# Mutating a nanobody against a MerR-type protein

An arginine on a target helix meets a tyrosine, an asparagine and an aspartate of the starting nanobody, beside a patch of leucine and methionine. The target is a bacterial HTH merR-type domain-containing protein, possibly a single domain of it.

Target sequence: MANSKTIIHHSLFAEKEVEMDKKERQRRGLLKIGEVAKLCGVPKSTIRYYTDMGILKYVARTPGGVRLYPARETLMKMEMIKSLNKRRFTLKEIIEKLKK

Starting nanobody: QVQLQESGGGLVQAGGSLRLSCAASGSTSSIKSTGWYRQAPGKQRELLASILISGRKYYADSVKDRFTISRDNAKNTVYLQINSLKPEDTAVYYCNSANLDSSGRTVDYWGQGTQVTVSS

Modelled complex:
Amino acid sequence: MANSKTIIHHSLFAEKEVEMDKKERQRRGLLKIGEVAKLCGVPKSTIRYYTDMGILKYVARTPGGVRLYPARETLMKMEMIKSLNKRRFTLKEIIEKLKK
Amino acid sequence: QVQLQESGGGLVQAGGSLRLSCAASGSTSSIKSTGWYRQAPGKQRELLASILISGRKYYADSVKDRFTISRDNAKNTVYLQINSLKPEDTAVYYCNSANLDSSGRTVDYWGQGTQVTVSS
């Protein structure tokens, strides 16, 4: 049951074939897409959408192919998105503020 | 720019508790997140808990039942209550605050660290 897979940290937008065990995932503060969705109170499809738009970035996948997100950056960005939505910014404007 | 000052560490018996404090000064209105990390000798630094500007909290599974993060906005201070301490909790505990720059990238500020030592 021990995992020997190497963690590879890569730059933004790259998909990675990286297997990462649960202990290492937790040590690095990485969340599965479903965990992000639950913490943010949104569907997984919303997290996928913002990933596709370049606002959110995953850095690795589980052995089962599930996207892994850095917890702090992702939660901060989701909070910014929700704040901008409440202030009636359009999706286009939100992307411009956060996609860099 | 933000300066962070940690306090509250020390030597404690297994089963005991400590409250760590992280006082922020400087451009504190820019902070979007404050979190606690720890690093034991020979190990990489690990994220334990974060509190976001909204008050939303995140906990690593390893500590979620024993650690509590909280914030006092009037004092610009974030606390980490660490209960039921075990020898494996021995580490330097670091406060981190974070903002997003104009490019949407995280800008991090770190405190100096406070030692927590748990004796059996």

Every structure and every effect on binding is a computed judgment of a predicted interface, not a measurement. Residues are numbered sequentially along each chain, without an antibody scheme. Mutations are always in the binder, and each design is compared with the baseline, the best design so far.

## p.Leu52Pro and p.Asn96Pro

What do prolines do in CDR2 and CDR3?

Result: The design ranks far worse. In the baseline, Leu52 lies against target Leu75, Met76 and Glu79, and Asn96 hydrogen-bonds to target Arg72. The mutant cannot be placed reliably; either proline might distort the backbone.

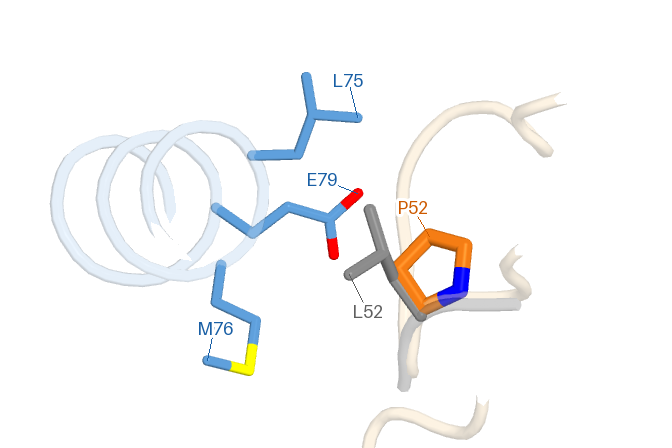
p.Leu52Pro overlaid on the earlier pose, with the old side chain gray, the new one orange, and target Leu75, Met76 and Glu79 blue. Only one of the repeated predictions is pictured each time, with dashes for its possible hydrogen bonds; the discussion ignores those that don't recur across predictions.

## p.Ile53Ser

How does a small polar residue fare in CDR2?

Result: The ranking hardly moves. Isoleucine only grazes target Glu79, which may explain the tolerance. Serine makes no lasting contact, and binder Ser54 loses its backbone hydrogen bond to Glu79.

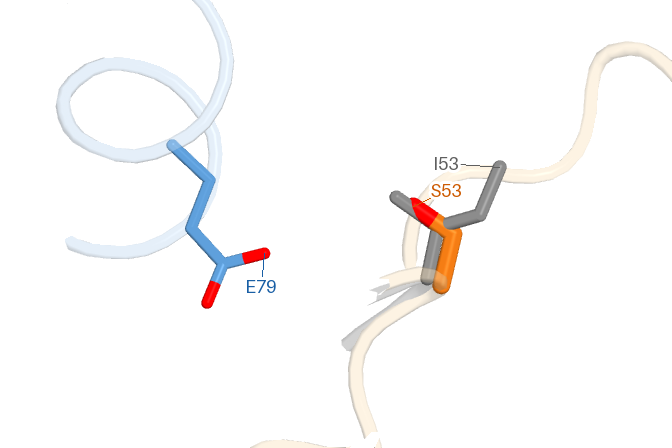
p.Ile53Ser beside target Glu79.

## p.Leu52Tyr and p.Asn96His

What if positions 52 and 96 carry rings?

Result: This pair ranks worse. No dependable pose emerges. Tyrosine may crowd leucine's place by target Leu75 and Met76, or histidine may miss asparagine's hydrogen bond to Arg72.

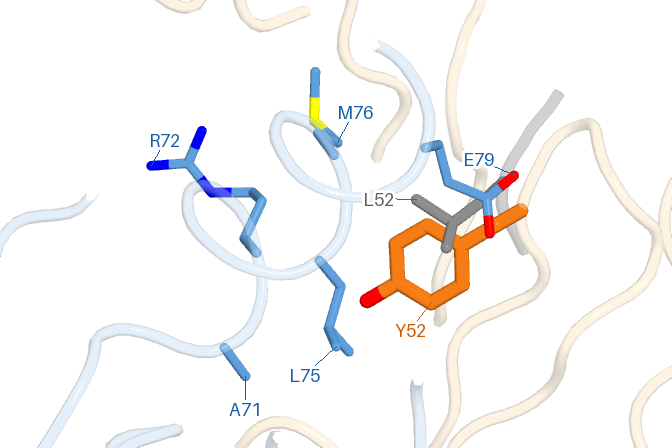
p.Leu52Tyr with target Arg72, Leu75, Met76 and Glu79.

## p.Ser54Thr and p.Ser102Thr

What follows when two serines each gain a methyl group?

Result: The threonines rank worse. In CDR2, position 54 keeps its side-chain hydrogen bond to target Glu79 but loses the backbone one, while position 102 in CDR3 still skims target Lys97. That bond also disappears harmlessly with p.Ile53Ser, so the contacts leave the drop unexplained.

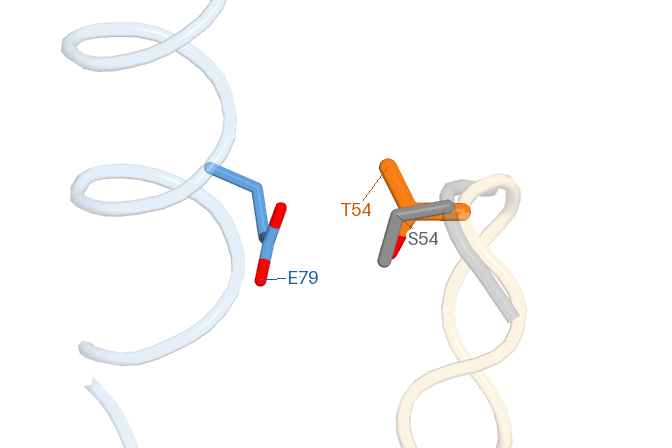
p.Ser54Thr beside target Glu79.

## p.Tyr58His and p.Ser103Trp

How do a smaller ring in CDR2 and a bulky one in CDR3 compare?

Result: They rank worse than the baseline. His58 retains tyrosine's contact with target Leu31 but trades Ala71 for Leu39; Trp103, like serine, meets target Lys100. Binder Ser33 gains a backbone hydrogen bond to target Arg72, while Asp108 loses its salt bridge there and Ser54 its backbone bond to Glu79. Neither mutation can be singled out.

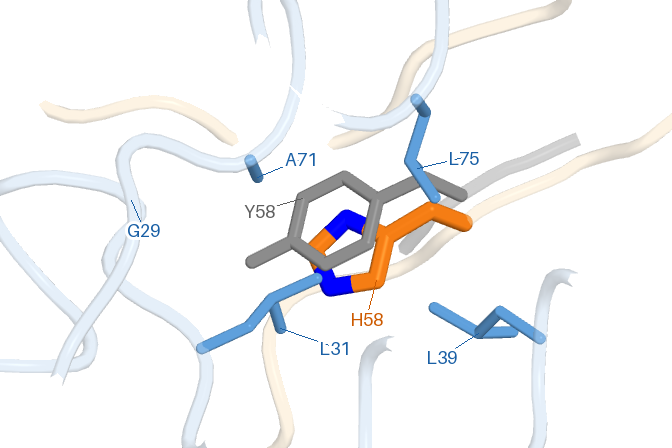
p.Tyr58His with target Leu31, Leu39 and Ala71.

## p.Ser50Gly

What happens without this CDR2 side chain?

Result: The design ranks about level. Serine's faint contact with target Arg72 disappears, as does binder Tyr58's contact with target Leu31, apparently at little cost.

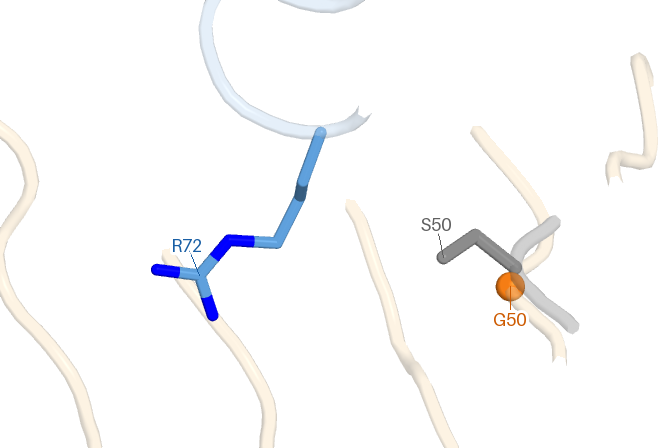
p.Ser50Gly beside target Arg72.

## p.Ile53Ala and p.Leu100Pro

What comes of alanine in CDR2 with proline in CDR3?

Result: The combination ranks far worse. Its placement is uncertain. Ile53 is peripheral and tolerates serine, so suspicion falls on replacing Leu100, which covers target Met76 and Met80, with a loop-constraining proline.

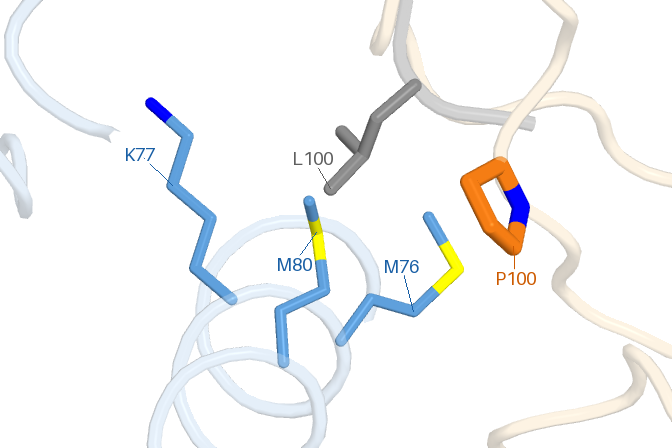
p.Leu100Pro with target Met76, Lys77 and Met80.

## p.Ala98Arg

How does a long, charged side chain do at this CDR3 position?

Result: Arginine ranks far worse. Alanine sits against target Met76, whereas the mutant finds no convincing pose. Arginine probably lacks room and may repel target Arg72.

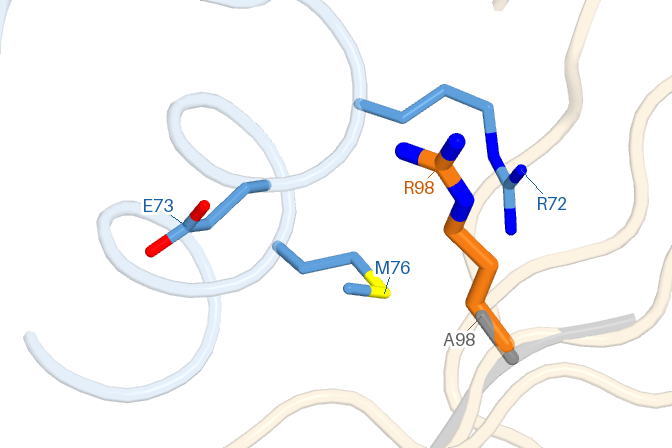
p.Ala98Arg overlaid on the earlier pose, with target Arg72, Glu73 and Met76.

## p.Arg56Leu

What if a CDR2 arginine becomes leucine?

Result: The design ranks better and becomes the baseline. Arginine touches target Leu39, hydrogen-bonds to its backbone and forms a salt bridge with Glu79, but lies near the positive Lys82. Leucine instead rests on target Leu75. Nonpolar contact and relief from repulsion plausibly outweigh the lost polar bonds.

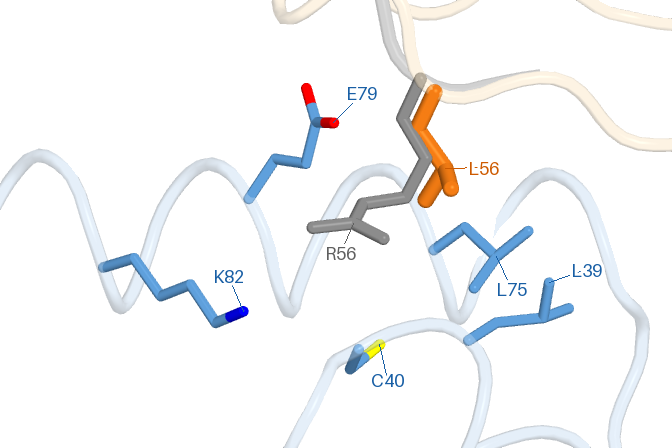
p.Arg56Leu with target Leu39, Leu75, Glu79 and Lys82.

## p.Asp101Trp

What does tryptophan do in place of a CDR3 aspartate?

Result: It ranks worse. Neither residue consistently reaches the target, yet binder Leu52 loses contact with target Met76, and binder Arg105 with target Lys100. An indirect change in loop shape may be responsible.

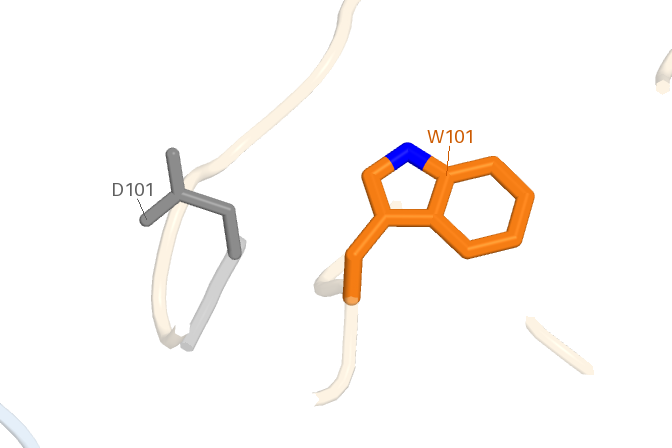
p.Asp101Trp, with no target residue close enough to draw.

## p.Ile53Ser with Leu56 in place

How does this serine fare on the new baseline?

Result: The ranking is again essentially unchanged. The slight touch on target Glu79 goes, while binder Arg45 gains a backbone hydrogen bond to target Arg27.

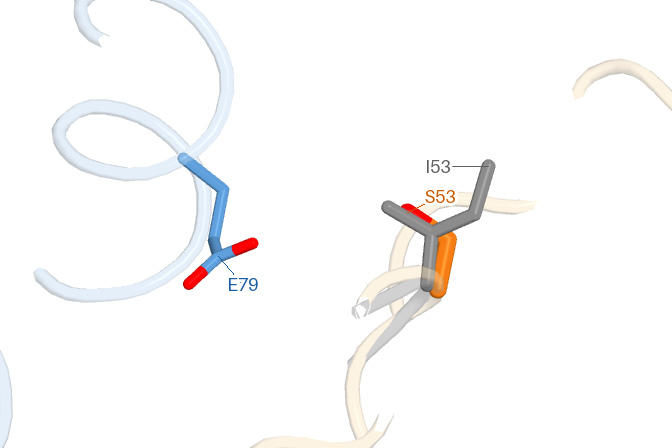
p.Ile53Ser near target Glu79.

## p.Lys32Asn

What if a CDR1 lysine becomes shorter and neutral?

Result: The design roughly ties with the baseline and is not kept. Lysine reaches target Met76 and Met80, asparagine only Met76, suggesting that the extra reach matters little.

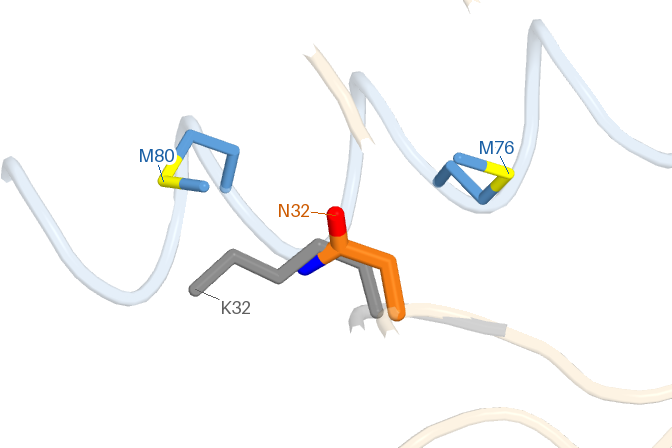
p.Lys32Asn with target Met76 and Met80.

## p.Tyr58Ala and p.Ala98Gly

What is the effect of trimming both side chains?

Result: The trimmed design ranks worse. Position 58 leaves target Leu31 and Ala71 and merely brushes Leu39; position 98 now only skims target Met76 and Arg72. Binder Leu100 loses target Met80, and Asp108 its salt bridge. New hydrogen bonds from binder Ser33 to Arg72 and Leu47 to Arg27 apparently cannot offset the lost packing.

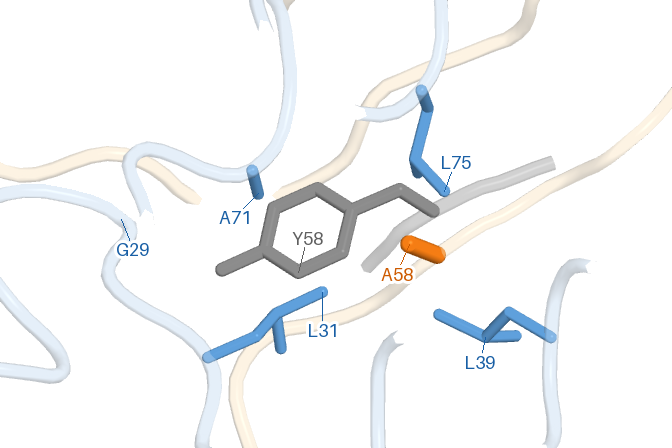
p.Tyr58Ala with target Leu31, Leu39 and Ala71.

## p.Lys32Gln and p.Leu52Arg

What if a positive charge leaves CDR1 and another enters CDR2?

Result: This ranks far worse. No trustworthy pose remains. Since position 32 tolerates asparagine, the likelier cause is a charge where Leu52 meets the nonpolar Leu75 of the target.

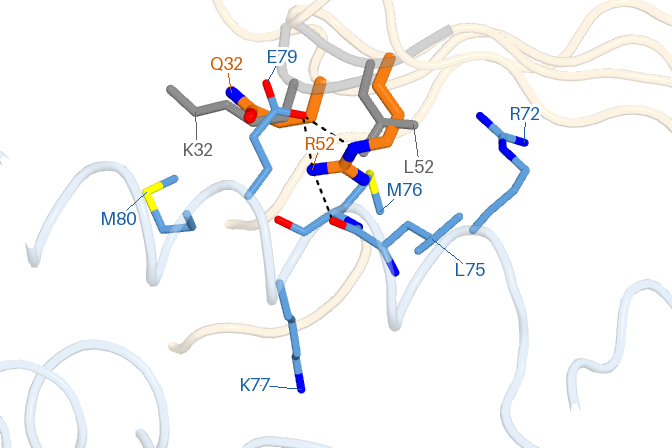
p.Leu52Arg and p.Lys32Gln with target Leu75, Met76, Glu79 and Met80.

## p.Asn99His and p.Ser103Asp

How do histidine and aspartate fare in CDR3?

Result: The ranking holds about steady. Position 99 still grazes target Met76. Asp103 sits closer to target Lys100 than serine does, but binder Arg105 loses that contact, perhaps an even trade.

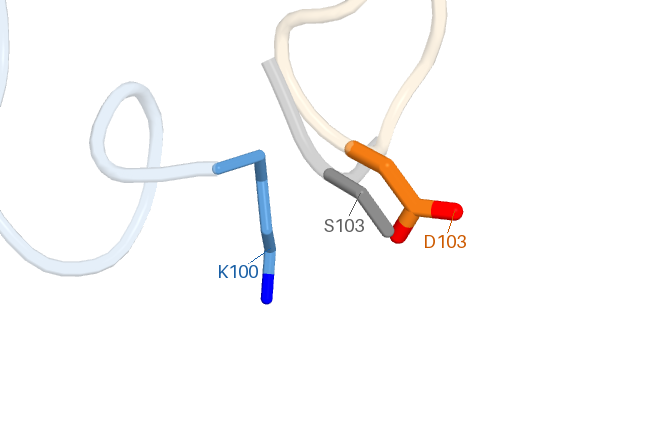
p.Ser103Asp beside target Lys100.

## p.Lys32Asn and p.Asp108Gln

What happens when two charged residues become amides?

Result: The pair ranks better, and both mutations carry forward. Asn32 keeps target Met76 but not Met80, and Gln108 in CDR3 gives up the salt bridge to target Arg72. Binder Ser33 now hydrogen-bonds to Arg72 through backbone and side chain, and Arg45 bonds to target Arg27, although Leu56 leaves Leu75. As p.Lys32Asn alone is neutral, the gain points to Gln108, alone or in combination, perhaps by freeing Arg72 to meet Ser33.

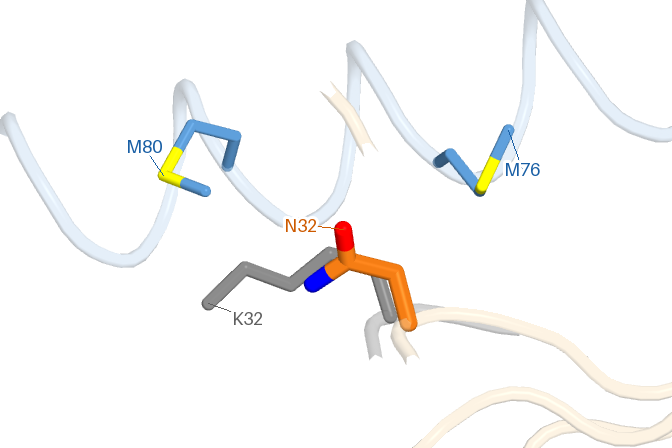
p.Lys32Asn near target Met76 and Met80.

## p.Ile53Ser and p.Ser97Asn

What does Ser53 do alongside a CDR3 asparagine?

Result: Together they rank better, forming the new baseline. Ser53 loses isoleucine's light touch on target Glu79, and Asn97, like serine, only brushes target Arg72. Binder Ile31 settles onto target Glu79 and Met80, and Leu56 regains Leu75, while Asn32 leaves Met76 and Ser54 loses its bonds to Glu79. Given Ser53's earlier neutrality, Asn97 may help reposition the loops, though it is never tested alone.

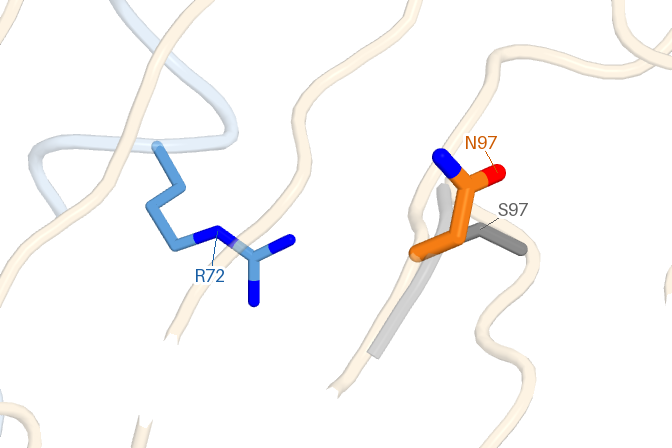
p.Ser97Asn beside target Arg72.

## p.Ser50Glu and p.Thr106His

What about an acid in CDR2 with histidine in CDR3?

Result: The design ranks far worse. Glu50 keeps serine's contact with target Arg72 and adds a salt bridge, but binder Ser33 and Tyr37 lose their hydrogen bonds to that arginine. Position 106 stays marginal near target Met76. Glutamate may disrupt the Arg72 network, at a cost that new contacts with target Met76 and Glu79 do not repay, but histidine could contribute.

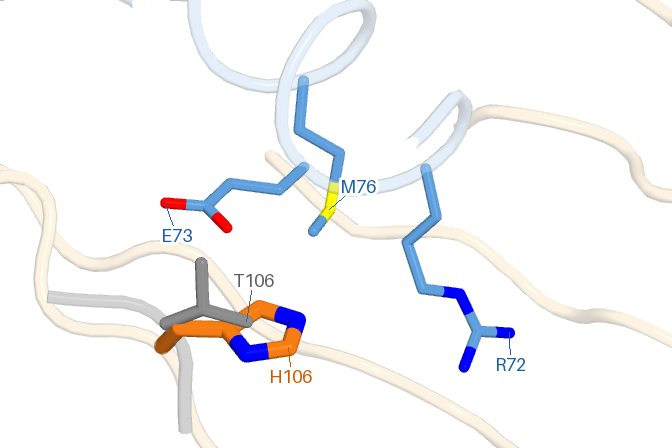
p.Thr106His with target Arg72, Glu73 and Met76.

## What does this target want from a binder?

The best design carries p.Lys32Asn, p.Ile53Ser, p.Arg56Leu, p.Ser97Asn and p.Asp108Gln. It ranks far better than the start, with a confidently predicted interface.

Final sequence: QVQLQESGGGLVQAGGSLRLSCAASGSTSSINSTGWYRQAPGKQRELLASILSSGLKYYADSVKDRFTISRDNAKNTVYLQINSLKPEDTAVYYCNNANLDSSGRTVQYWGQGTQVTVSS

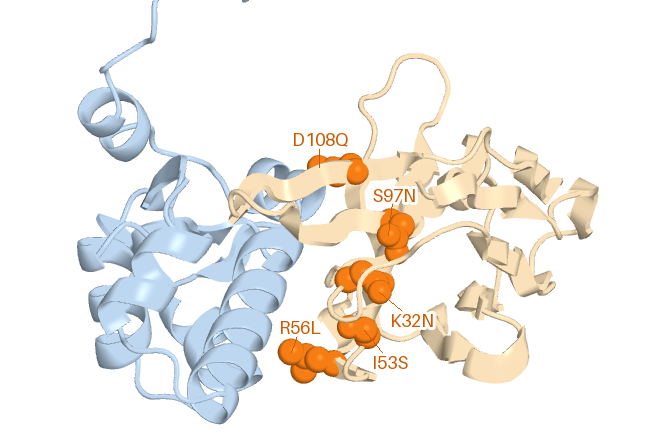
The final complex, with the target pale blue, the binder pale orange and the mutated side chains as orange spheres.

The predictions favor neutral partners around target Arg72: hydrogen bonds from binder Ser33, Tyr37 and Asn96, a small residue at 50, and glutamine over aspartate at 108. Along the target helix from Leu75 to Met80, they favor the binder's aliphatic Ile31, Leu52, Leu56 and Leu100, with alanine at 98. Binder Tyr58 covers target Leu31, while framework residues 44 to 47 hold target Arg27 and Asp61 bonds to target Gln26.

They disfavor arginine at 98 and tryptophan at 101. On the less certain evidence of paired mutations, they also argue against prolines at contact positions, bulk or charge at 52, a smaller residue at 58 and glutamate at 50. A salt bridge is no guarantee of stronger predicted binding here.